Q: The target is an ATPase from Cyanophyceae: MDVNEVLQFVDRLVFEQTGKHLDDVQKAIVEGTWQRQTYDNIAHECHVNKNYASDVGAELWQLLSQALGEDIKKTNFRSTLERVYIESSCLSRLSKLF

My starting antibody Fv is: VH: QVQLVQSGAEVKKPGASVKVSCKASGYFIFTSKFHWVRQAPGQGLEYMGWIRFLNGKTNYAQKFQGRVTMTRDTSISTVYMEVRRLRSDDTAVYYCATGGNFLAVWGQGTLVTVSS VL: DIVMTQSPSSLSASVGDRVTITCRASQNINDRLHWYQHEPGKAPKLLIYAADKLEGGVTSRFSGSGSGTDFTLTISTLQPEDFATYYCLQSYSSISTFGGGTKVDIK

Where does it sit?

A: On a mostly helical surface spanning Phe9 to Lys20, Gln66 to Glu70, and Arg83 to about Leu91. Target residues have no prefix; H: and L: mark the binder's heavy and light chains, each numbered sequentially. All structures and binding effects here are a model's predictions, not measurements.

Q: Would ordering H:F28Y+L:K53R give me a better binder?

A: H:Phe28 only grazes Arg12, Ser88 and Leu97, as L:Lys53 does Gly19 and Lys20. The prediction is yes, a better binder, so this mutant becomes the parent sequence. H:Tyr28 rests against Arg12, L:Arg53 meets Lys20 despite their like charges, and H:Phe102 adds contact with Glu16. Closer packing may explain the gain, but neither swap can be credited alone.

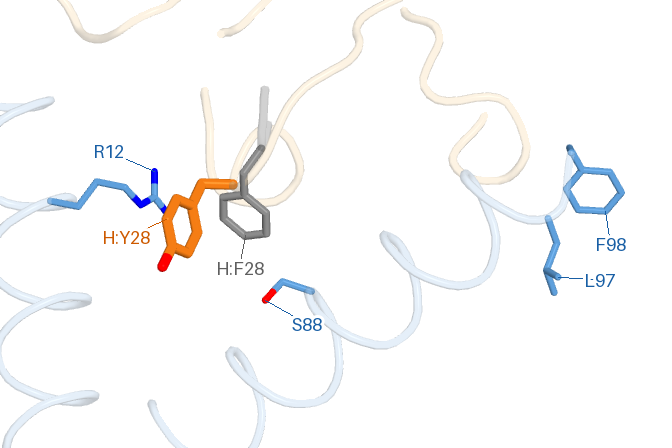
H:F28Y beside Arg12, Ser88, Leu97 and Phe98, with the old side chain gray, the new one orange and target residues blue. These views use one predicted model apiece and draw its polar contacts as dashes; the discussion ignores those that don't recur across predictions.

Q: Up, down, or flat: binding after H:R52L?

A: H:Arg52, in CDR-H2, hydrogen-bonds to the backbone of Gln66 and Ala67 and lies against Leu68 and Gly69. Predicted binding goes up, and the swap joins the parent sequence. Leucine hardly reaches those residues, but H:Asn55 now bonds to the Leu68 backbone and H:Lys57 meets Gly69. Removing the long arginine may let its neighbors settle closer.

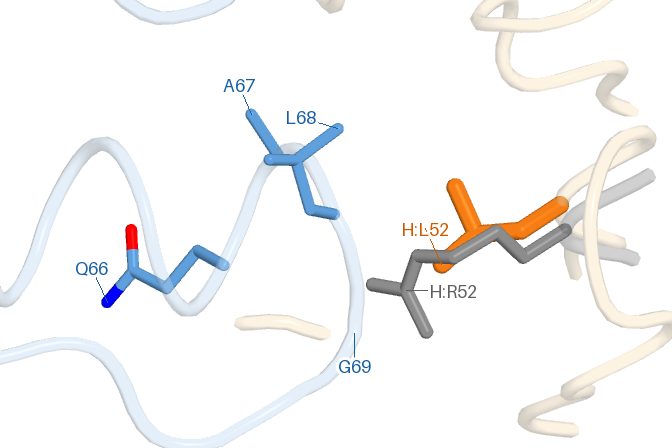
H:R52L beside Gln66, Ala67, Leu68 and Gly69.

Q: Is H:F30I+H:G100R enhancing, neutral, or detrimental for affinity?

A: H:Phe30, in CDR-H1, covers Leu91, Ser92 and Ser95; H:Gly100, in CDR-H3, skims Glu16. The pair is predicted to be strongly detrimental and is dropped. Isoleucine contacts Ser88 and Leu91, and arginine reaches Phe15, but H:Tyr28 and H:Thr31 lose their hold on Arg12. Either the missing ring or the bulk replacing glycine could be responsible.

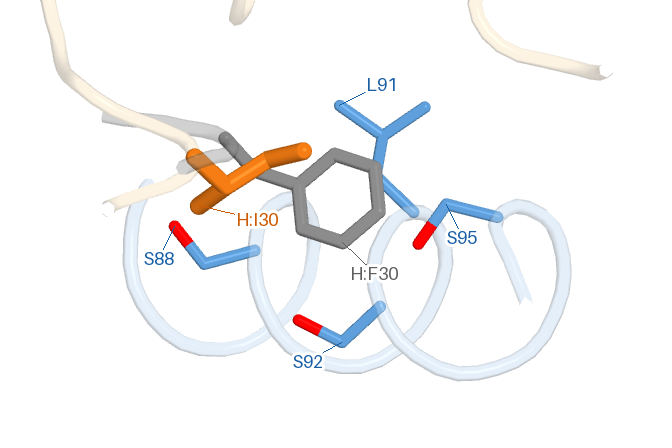
H:F30I beside Ser88, Leu91, Ser92 and Ser95.

Q: Is H:F102Y likely to gain or lose affinity?

A: H:Phe102, in CDR-H3, nestles against Phe15, Glu16 and Gly19. The mutant is expected to lose a great deal, so phenylalanine stays. Tyrosine gives up Phe15, and hydrogen bonds from H:Thr31 to Arg12 and L:Arg53 to the Gly19 backbone disappear. Accommodating the hydroxyl may displace the ring.

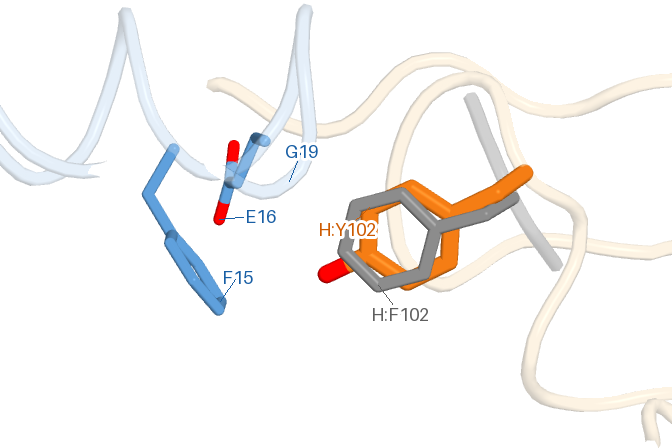
H:F102Y beside Phe15, Glu16 and Gly19.

Q: Tell me what H:F102I does to affinity.

A: It removes that same ring from Phe15, Glu16 and Gly19. Predicted affinity falls sharply, and the parent sequence stands. Isoleucine only brushes all three, and H:Asn101 loses its bond to the Gln17 backbone. A short, branched side chain probably cannot replace the ring's reach and flat face, however hydrophobic it is.

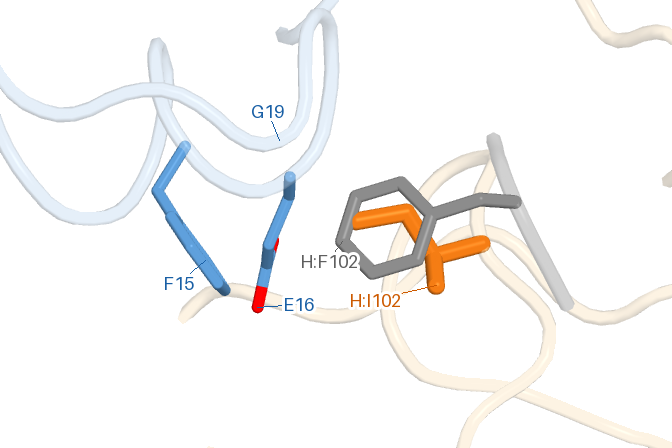
H:F102I beside Phe15, Glu16 and Gly19.

Q: Would H:Y28S give me a better binder than I have now?

A: H:Tyr28, in CDR-H1, leans on Arg12. The prediction is no, an equivalent binder, so tyrosine stays. Serine scarcely reaches Arg12, suggesting that the ring's packing there contributes little.

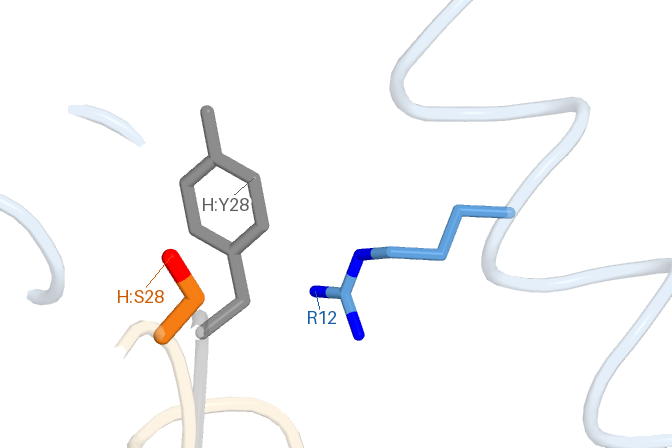
H:Y28S beside Arg12.

Q: Does binding go up, down, or stay flat after L:R53E?

A: L:Arg53, in CDR-L2, bonds to the Gly19 backbone and lies against the similarly charged Lys20. Modelled binding is about flat, and arginine stays. Glutamate forms a salt bridge with Lys20 but gives up the backbone bond, so the changes may cancel.

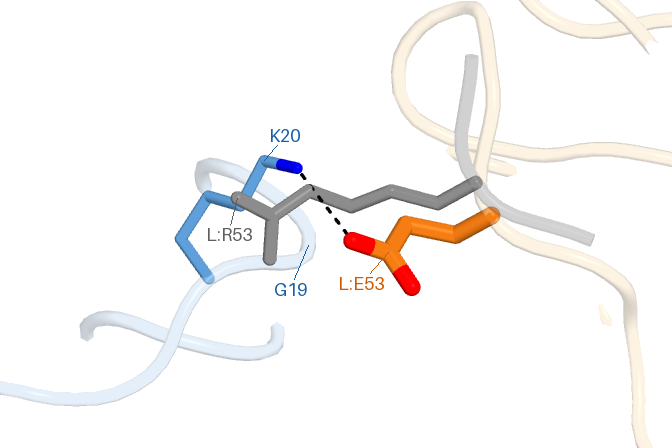
L:R53E beside Gly19 and Lys20.

Q: How would you classify H:G100N: enhancing, neutral, or detrimental?

A: H:Gly100 makes only glancing contact with Glu16. The swap is computed to be strongly detrimental and is not kept. Asparagine presses against Glu16 and the binder shifts, gaining a salt bridge from L:Arg32 to Glu59 but losing hydrogen bonds to Arg12, Gln17 and Ser95. There may be little room for a side chain here, which also fits the earlier arginine mutant.

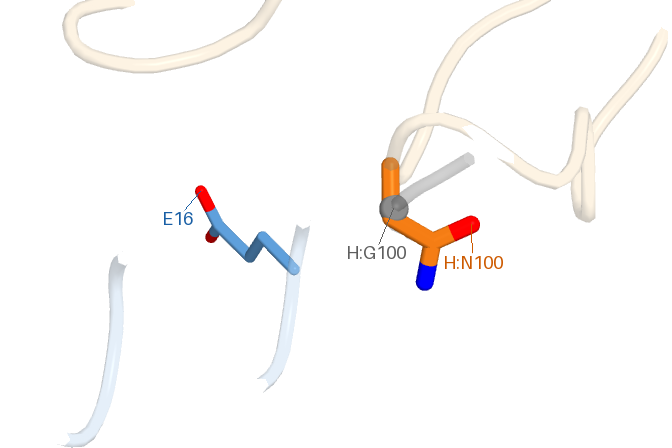
H:G100N beside Glu16.

Q: Should I expect H:N101L to gain or lose affinity?

A: H:Asn101, in CDR-H3, pairs backbone to backbone with Glu16 and also bonds to the Gln17 backbone. Expect it to lose affinity; asparagine stays. Leucine keeps the Glu16 bond but merely rests against Gln17. The lost polar contact probably matters more than the packing that H:Thr31 and H:Leu52 gain against Leu68.

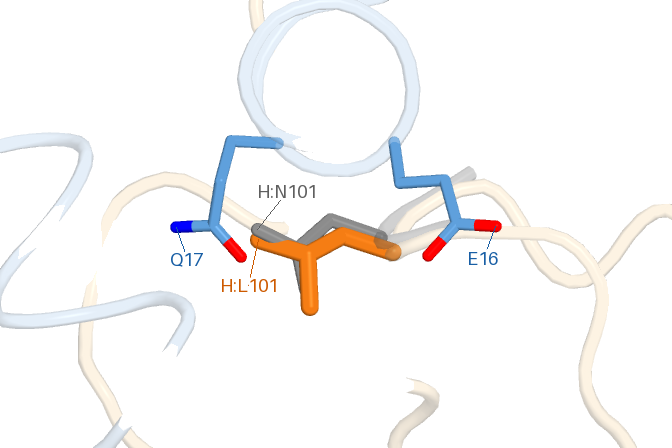
H:N101L beside Glu16 and Gln17.

Q: What does L:Y92F do to affinity?

A: L:Tyr92, in CDR-L3, has no consistent contact with the target. Predicted affinity is essentially unchanged, and tyrosine stays. Phenylalanine finds no partner either, so the hydroxyl seems unimportant to this interface.

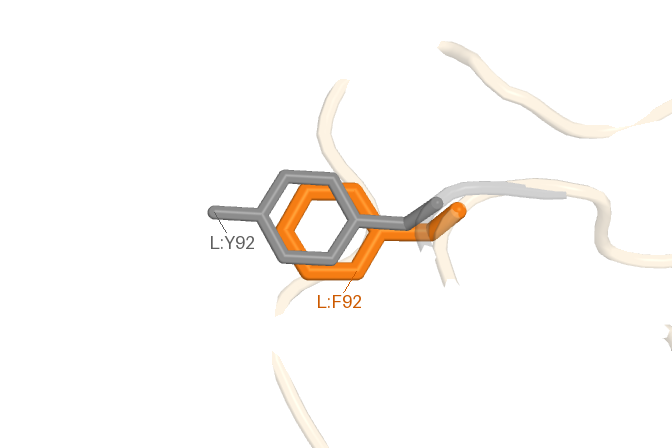
L:Y92F, with no target residue close enough to draw.

Q: Would ordering L:R32K get me a better binder?

A: L:Arg32, in CDR-L1, lies against Thr18, near the positive Lys20. The prediction is no, a much worse binder, so arginine stays. Lysine keeps the charge but nearly loses Thr18. Arginine's broad, flat tip may provide packing that lysine cannot, though this small contact change hardly explains so large a drop.

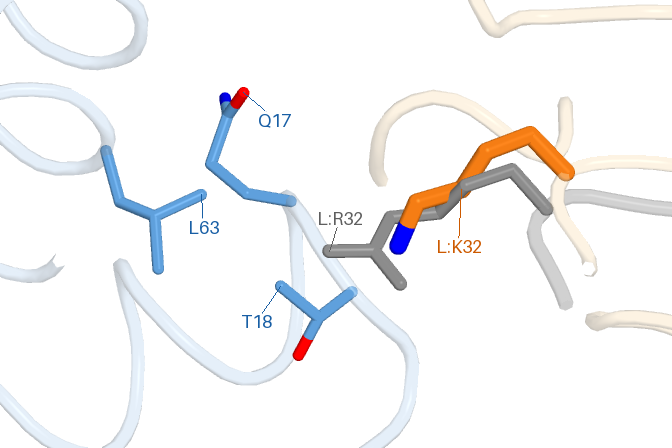
L:R32K beside Gln17, Thr18 and Leu63.

Q: Up, down, or flat after H:K33H?

A: H:Lys33, in CDR-H1, just brushes Gln17. Predicted binding is roughly flat, and the parent sequence stands. Histidine meets Ala67 while H:Leu52 closes against Leu68, but these contacts apparently add little.

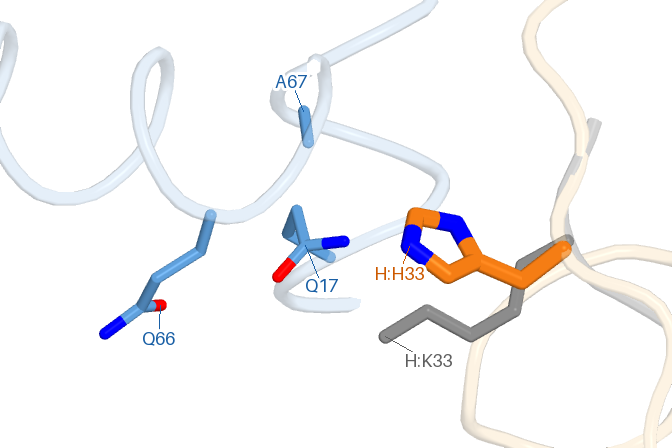
H:K33H beside Gln17, Gln66 and Ala67.

Q: And is H:K33A enhancing, neutral, or detrimental?

A: It replaces the same lysine at the edge of Gln17. The computed effect is neutral, so lysine stays. Alanine makes no lasting contact; elsewhere H:Ser32 gains a bond to Glu16 while contacts with Arg12 are lost. Together with histidine, this suggests a tolerant position.

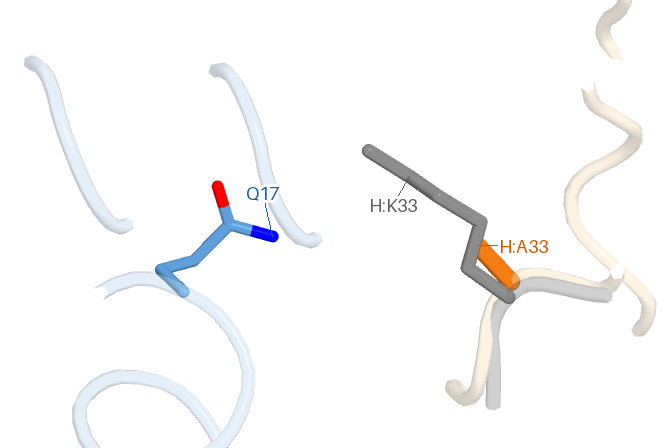
H:K33A beside Gln17.

Q: Is H:L54R likely to gain or lose affinity?

A: H:Leu54, in CDR-H2, sits against Val84. The mutant is expected to gain affinity and becomes the parent sequence. Arginine keeps the Val84 contact, forms salt bridges with Glu70 and Glu87, and bonds to the Leu68 backbone. Its stem probably stands in for leucine while its charged tip engages both acids, apparently outweighing repulsion from nearby Arg83 and a lost bond between H:Ser77 and Ser95.

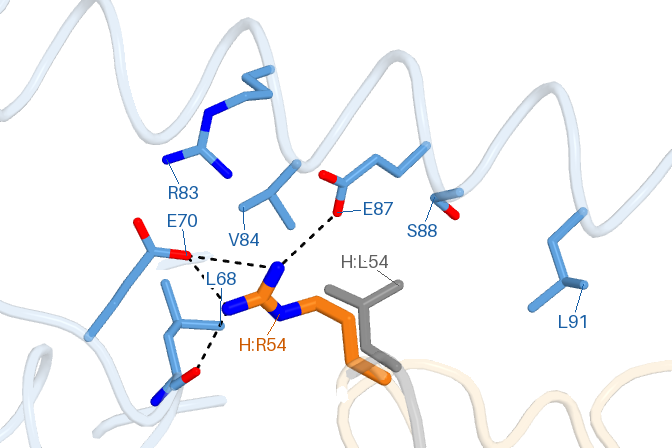
H:L54R beside Leu68, Glu70, Arg83, Val84 and Glu87.

Q: Tell me what H:F102W does to affinity.

A: H:Phe102 still lies against Phe15, Glu16 and Gly19. The swap lowers predicted affinity and is dropped. Tryptophan retains all three contacts, so they do not explain the loss; the larger ring may simply fit less comfortably.

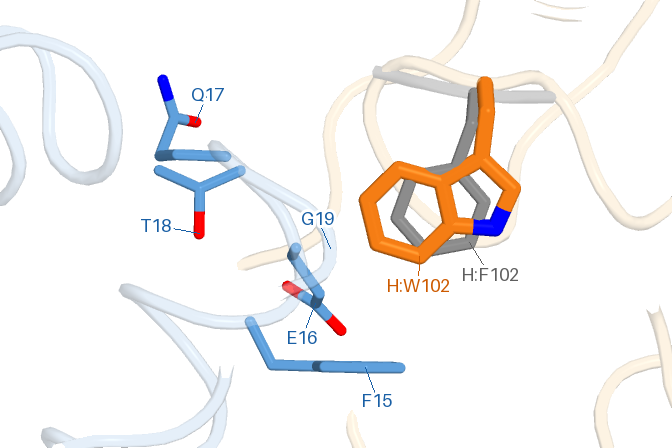
H:F102W beside the target stretch from Phe15 to Gly19.

Q: Which design comes out best?

A: The one carrying H:F28Y+H:R52L+H:L54R+L:K53R, predicted to bind far better than the start: VH: QVQLVQSGAEVKKPGASVKVSCKASGYYIFTSKFHWVRQAPGQGLEYMGWILFRNGKTNYAQKFQGRVTMTRDTSISTVYMEVRRLRSDDTAVYYCATGGNFLAVWGQGTLVTVSS VL: DIVMTQSPSSLSASVGDRVTITCRASQNINDRLHWYQHEPGKAPKLLIYAADRLEGGVTSRFSGSGSGTDFTLTISTLQPEDFATYYCLQSYSSISTFGGGTKVDIK

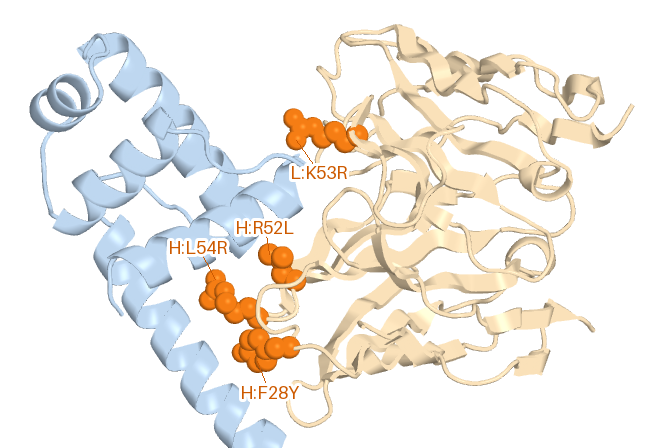
The whole final complex, with the target pale blue, the binder pale orange and side chains that differ from the start as orange spheres.

Q: What does this target want from a binder?

A: Along Phe15 to Lys20, the predictions favor a precise fit: tiny H:Gly100, hydrogen-bonding H:Asn101, the plain ring of H:Phe102, and L:Arg32 against Thr18. L:Tyr49 adds packing, and L:Asp31 forms a salt bridge with Lys20.

In CDR-H2, they favor arginine at H:54, reaching Glu70 and Glu87, and leucine over arginine at H:52, with H:Asn55 and H:Lys57 contacting Leu68 and Gly69. H:Phe30 covers Glu87, Ser88 and Leu91, and H:Thr31 meets Phe9, though neither is tested alone.

H:28, H:33, L:53 and L:92 tolerate the single swaps tried. The predictions argue against adding bulk at H:100, making H:101 hydrophobic, or assuming that a similar side chain can replace H:Phe102 or L:Arg32.